# Mutating a nanobody against bacterial glycerol-3-phosphate cytidylyltransferase

Target sequence: MYKIGYTQGVFDMFHIGHLKLINRAKKQCETLIVGVNSDNLVKKYKKKTPVIGELERAEIVRNLKSVDECIIVSTLDKVELCNKYQFDVVFIGDDWKGNKRWIQTEKDLEKCGKGVKVVYLPYTPNISSTILRSEKHCIKQV

Starting nanobody and first template, numbered sequentially along the chain: QVQLQESGGGLVQAGGSLRLSCAASGSFSQISSMGWYRQAPGKQREFVAISLTRLIIPAGSVKGRFTISRDNAKNTVYLQMNSLEPEDTAVYYCNVERGSKEYWGQGTQVTVSA

Structure prediction before any mutation:
């Protein structure tokens, strides 16, 4: 059981896959902080704006029973976030396991504080809501 | 659209205490964090403490000596500084985050004499 856990996502058009991931993360920590990507952050690495604005996306997430704190974030840099919010573990869907950016993120987080762990959780993305709405647009960035 | 008013700085002897206040006015909905940073002469601005809605995160260098608290009804954040040391001498800045936007106060001087 970790003291402070962190997970981050866009959480646009919130769905059951998002909820299951957050609930699984909460089972492994005493306090769960969830970061919601800002509109500008999503635009920066994609050529599109989320359907739901950042304030509304965060309001939905903030009201989930498993979410202890909800913040809106403007960076993907988990070391920067770790230095500020001092979490002990980052939770991410296992669909990211083996990804080069996340391999580097794991290495960088080992040096943060007393060593921040990355835990990969079972994740079944809600491709039905994304695929049905936007055909070939699977927006999944954490 | 968030305006910040800091108060409570001043001169104090080592071992003494001060309490800083920062009141936020303007659009208050969705303030996610309120906190304090400081900048000593010739140094970069550094994190002191933040308060989320329930979670409090002090910097390691001030843990146990400084206590941050937040009054959501007044949109005010406080920094109680105890056991002050000369190394705590700095301009202390209030910081508020609303959504992805960040707001800073003008700063209040804290001076700790040996």

Every structure and binding outcome here is a computed prediction, with no measurement behind it.

## Trial 1

In the binder's CDR3, G99 grazes target E54, L55 and I72, while S100 hydrogen-bonds to E54, including through its backbone. What does G99W/S100Y do?

Prediction: The pair scores below the template. W99 finds no steady partner. Y100 packs against target S38, E54, I72 and S74 and still hydrogen-bonds to E54, but the backbone bond goes, as do binder Q30's contacts with target L55 and E59. The rings may be too bulky here.

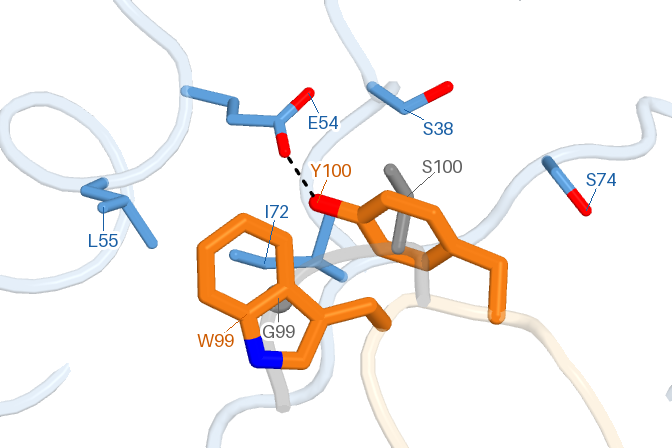
G99W/S100Y near target E54, L55 and I72, with old side chains gray, new ones orange and target residues blue. In every panel, a dashed line is a polar contact in that particular model; the discussion ignores those that don't recur across predictions.

## Trial 2

Binder I56, in CDR2, has no steady contact with the target. Does I56D matter?

Prediction: It is predicted to strengthen binding and enters the template. D56 makes no steady contact either. Binder F47 and R54 gain packing on target K84 and D68 respectively, while Q30 loses its contacts with target L55 and E59. Any benefit is probably indirect, perhaps through the loop's shape.

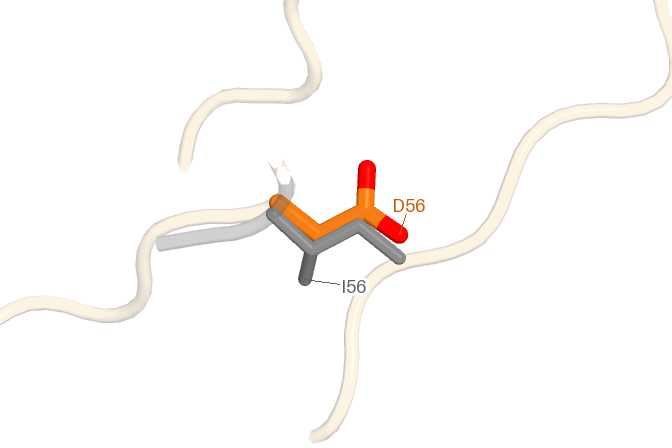
I56D, with no target residue near enough to draw.

## Trial 3

Binder T53, in CDR2, hydrogen-bonds to target E69 through backbone and side chain, and G99 brushes target E54, L55 and I72. How does T53V/G99R fare?

Prediction: It scores far below the template, and the complex cannot be modelled with confidence. Valine lacks threonine's hydroxyl, and arginine adds bulk where glycine had none, but their effects cannot be separated.

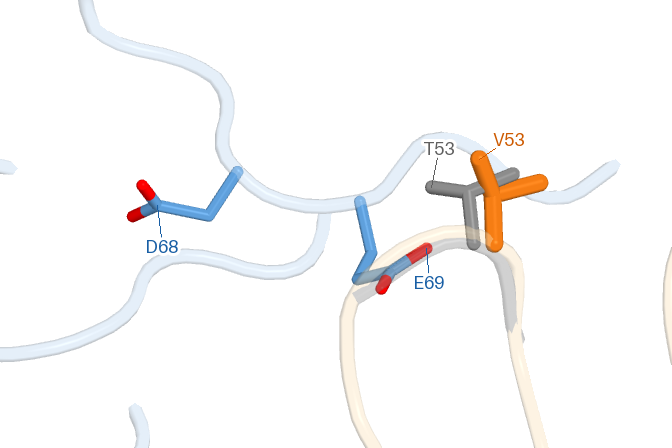
T53V beside target D68 and E69.

## Trial 4

In CDR2, binder L52 rests against target E69, I71 and Y85. Binder R54 forms a salt bridge with target D68 and a backbone hydrogen bond with E69, packing on both. What follows from L52F/R54Q?

Prediction: Modelled binding weakens sharply, and no reliable pose emerges. Phenylalanine may crowd leucine's site, and neutral glutamine cannot form the salt bridge. Either could be responsible.

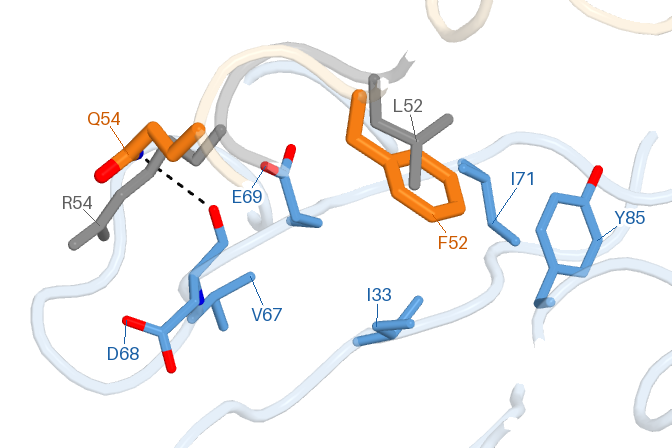
L52F/R54Q with target D68, E69, I71 and Y85.

## Trial 5

Binder T53 hydrogen-bonds to target E69, while K101 in CDR3 has no lasting target contact. What about T53A/K101V?

Prediction: The pair scores above the template, and both mutations are carried forward. A53 keeps the backbone bond to E69, and V101 makes no steady contact. The threonine hydroxyl appears dispensable, though the contacts do not explain the gain.

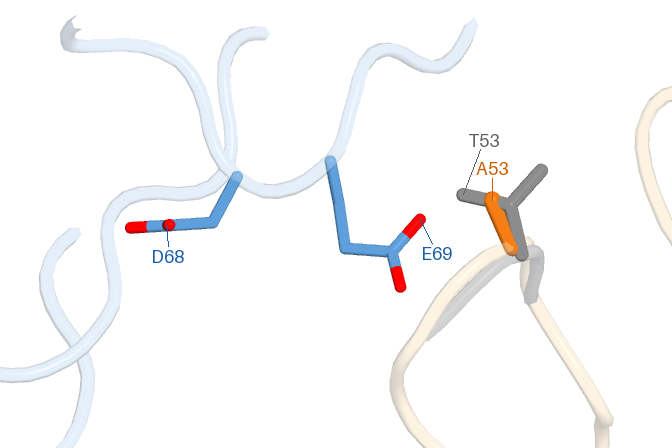
T53A next to target D68 and E69.

## Trial 6

Binder G99 lies lightly against target E54, L55 and I72, and S100 hydrogen-bonds to E54. What is the effect of G99D/S100V?

Prediction: This is predicted to weaken binding greatly. D99 has no steady partner, and V100 trades the E54 bonds for packing on target I72. Binder R54 also loses its salt bridge. Valine offers no hydroxyl, and aspartate may be unwelcome near the acidic E54.

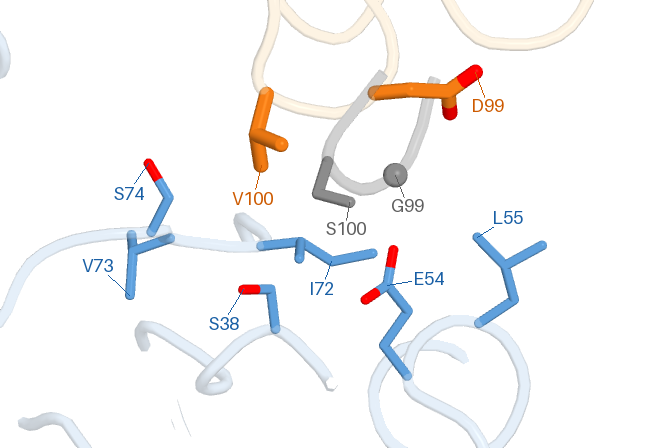
G99D/S100V near target E54, L55, I72 and S74.

## Trial 7

Binder L52 packs against target E69, I71 and Y85. How does L52A compare?

Prediction: It scores far below the template. A53 is unchanged, but its new neighbour A52 reaches only E69, and binder R54 loses its salt bridge to target D68. Leucine probably fills a hydrophobic patch at I71 and Y85 and helps seat the loop.

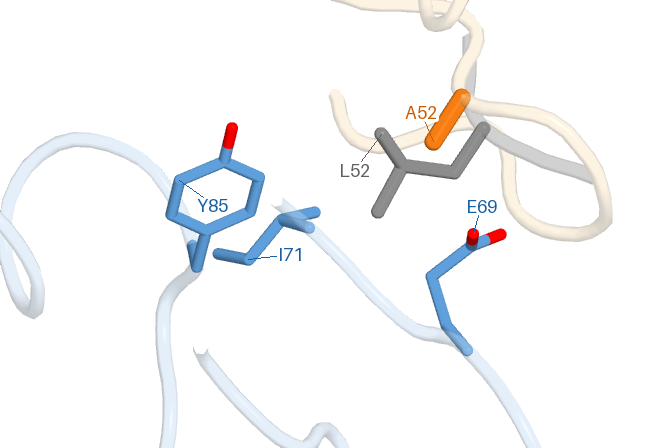
L52A facing target E69, I71 and Y85.

## Trial 8

With binder L52 lying on target E69, I71 and Y85, what does L52D do?

Prediction: Expected binding falls far below the template's, with no trustworthy pose. Aspartate would bring a negative charge to a hydrophobic patch and next to the acidic E69, a likely mismatch on both counts.

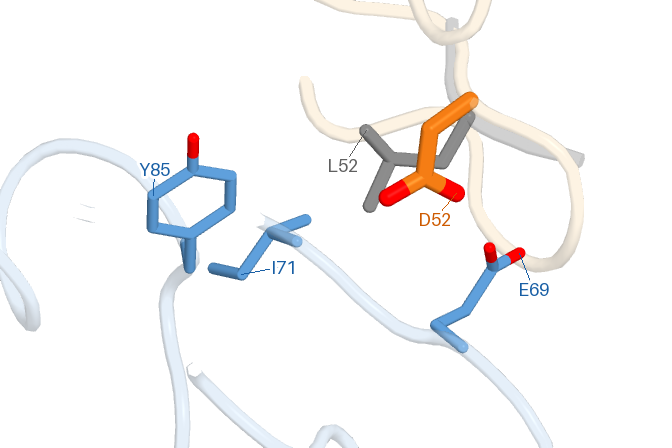
L52D overlaid on the template's pose, with target E69, I71 and Y85.

## Trial 9

Binder L55, in CDR2, packs on target T31, I33 and E69 and bonds to E69 through its backbone. Binder S100 hydrogen-bonds to target E54. How does L55I/S100L score?

Prediction: Far below the template. I55 loses T31 but keeps the rest, while L100 exchanges the E54 bonds for packing on target I72 and S74. Binder Y37 and F47 also let go of target K84. The added hydrophobic contact seems a poor substitute for the hydrogen bonds, though both mutations may contribute.

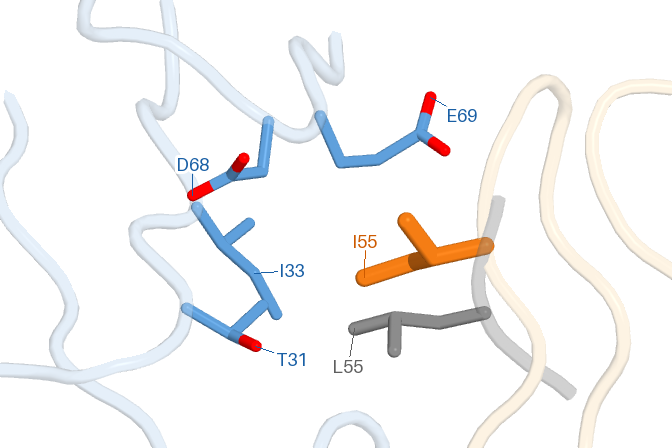
L55I against target T31, I33 and E69.

## Trial 10

Binder L55 contacts target T31, I33 and E69, and its CDR2 neighbour I57 rests on target Y85 and Q86. What happens with L55V/I57F?

Prediction: The mutations are predicted to weaken binding. V55 holds on to E69 alone, while F57 adds I33 to isoleucine's contacts. The ring reaches some of the surface that the shorter valine gives up, apparently without compensating.

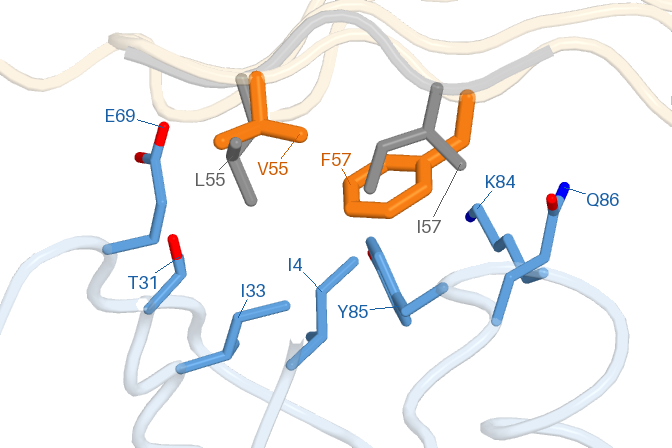
L55V/I57F among target T31, I33, E69, Y85 and Q86.

## Trial 11

Binder R54 forms a salt bridge with target D68, and L55 packs on target T31, I33 and E69. Where does R54Y/L55I land?

Prediction: It scores below the template. Both positions keep their backbone bonds to E69, but Y54 loses D68 and I55 loses T31. The missing charge and the altered branching are both plausible costs.

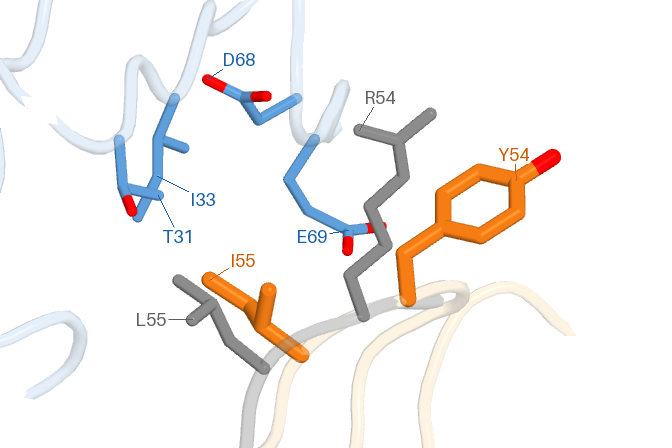
R54Y/L55I with target T31, I33, D68 and E69.

## Trial 12

Binder L55 combines packing on target T31, I33 and E69 with a backbone bond to E69. What does L55F change?

Prediction: It is predicted to weaken binding by a wide margin. F55 touches the same residues, yet the backbone bond disappears. The larger ring may push the binder's main chain away from the target strand.

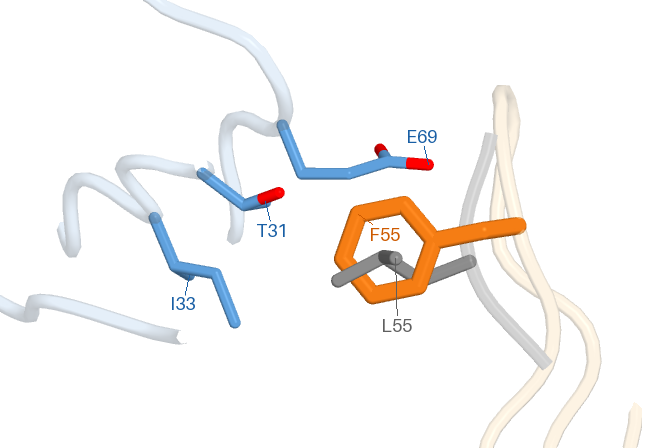
L55F against target T31, I33 and E69.

## Trial 13

Neither binder I31 in CDR1 nor E102 in CDR3 steadily touches the target. What comes of I31H/E102Q?

Prediction: The pair scores above the template and replaces it. H31 packs against and hydrogen-bonds to R62 on a target helix, while Q102 has no steady contact. Histidine's ring can accept a hydrogen bond from arginine, which may explain the gain, although removing the charge at 102 could also help.

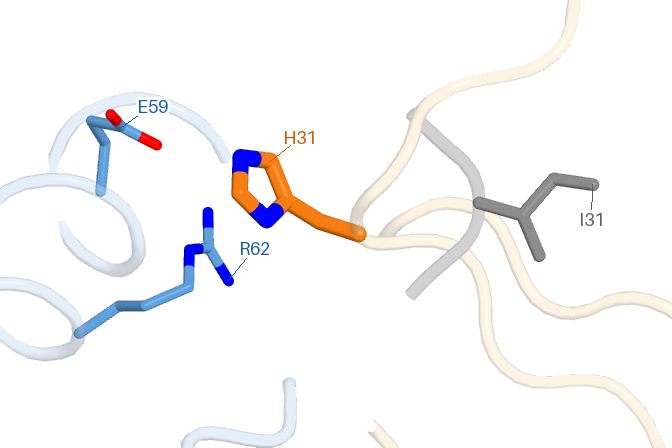
I31H near target E59 and R62.

## Trial 14

In CDR2, binder I50 skims target K84 and Y85, while R54 pairs with target D68 and bonds to E69. How does I50S/R54H do?

Prediction: Modelled binding drops steeply. S50 has no steady contact. H54 keeps the E69 bond and hydrogen-bonds to D68's backbone, but the salt bridge is gone, as is binder H31's bond to target R62. Shorter and mostly neutral, histidine probably stands in poorly for arginine, though I50S may share the cost.

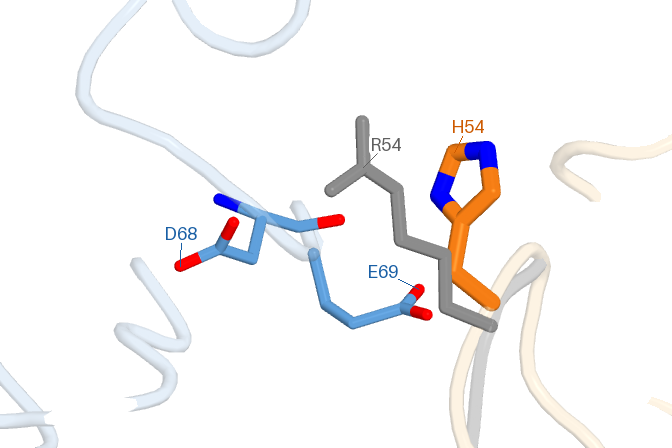
R54H beside target D68 and E69.

## Trial 15

Binder S29, in CDR1, has no steady target contact, and A53 bonds to target E69 through its backbone. What does S29T/A53T bring?

Prediction: It scores about level with the template, which is retained. T29 finds no regular partner, and T53 restores the side-chain bond to E69. As in trial 5, that bond seems to matter little.

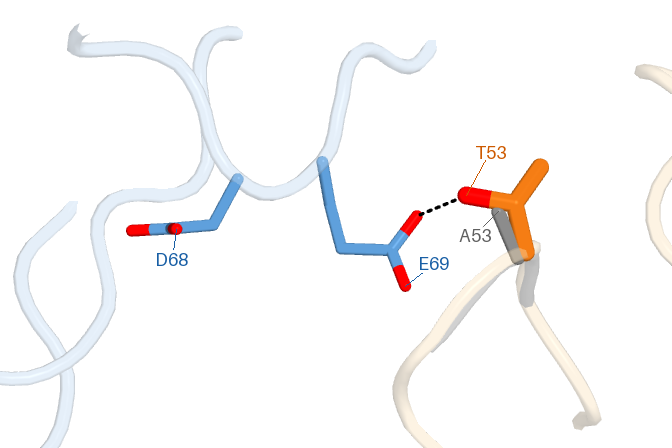
A53T next to target D68 and E69.

## Trial 16

Binder G99 makes only glancing contact with target E54, L55 and I72. What does G99N do?

Prediction: It scores far below the template. N99 packs on target L55, but binder H31 loses its bond to R62, L52 its packing on I71, and E97 its salt bridge to K84. These scattered losses suggest that a side chain here shifts the whole nanobody, or that CDR3 needs glycine's flexibility.

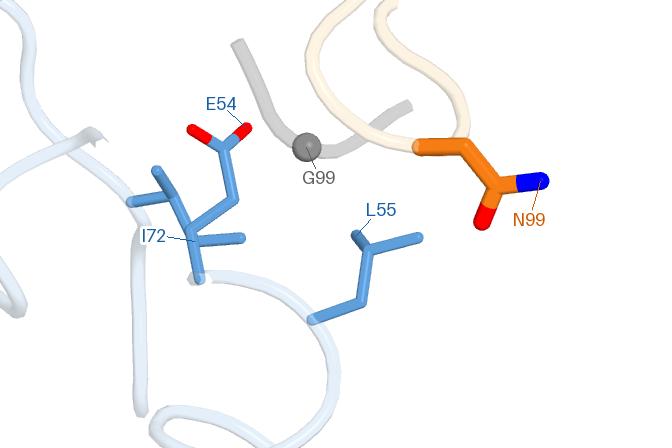
G99N near target E54, L55 and I72.

## What does this target want from a binder?

The best design is the template from trial 13, carrying I31H/T53A/I56D/K101V/E102Q. It scores far above the starting nanobody, with a confidently predicted interface.

Its sequence: QVQLQESGGGLVQAGGSLRLSCAASGSFSQHSSMGWYRQAPGKQREFVAISLARLDIPAGSVKGRFTISRDNAKNTVYLQMNSLEPEDTAVYYCNVERGSVQYWGQGTQVTVSA

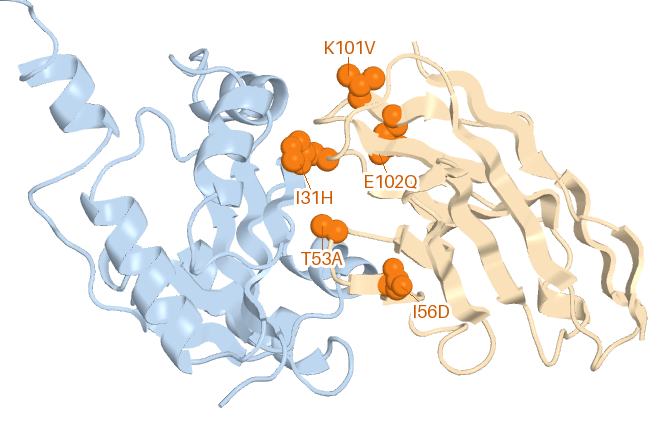
The final complex, with the target pale blue, the binder pale orange and the mutated side chains as orange spheres.

The predictions favor a CDR2 whose backbone, at positions 53 to 55, hydrogen-bonds to target E69. They favor leucine at 52, against target I71 and Y85, and at 55, against target T31 and I33. Alanine or threonine suits 53. Arginine appears best at 54, opposite target D68, although its replacements were only tried alongside other mutations.

Around this core, binder I57 rests on target Y85 and Q86, binder Y37, F47 and E97 hold target K84, and binder H31 meets target R62. In CDR3, the predictions favor glycine at 99 and a small polar serine at 100, bonded to target E54. Binder D56, V101 and Q102 arrive with predicted gains but make no steady target contact.

The changes to avoid, by these predictions, are shrinking or charging L52, placing an aromatic ring at 55, and adding a side chain at 99. Every variant that loses R54's charge or enlarges S100 also scores below its template.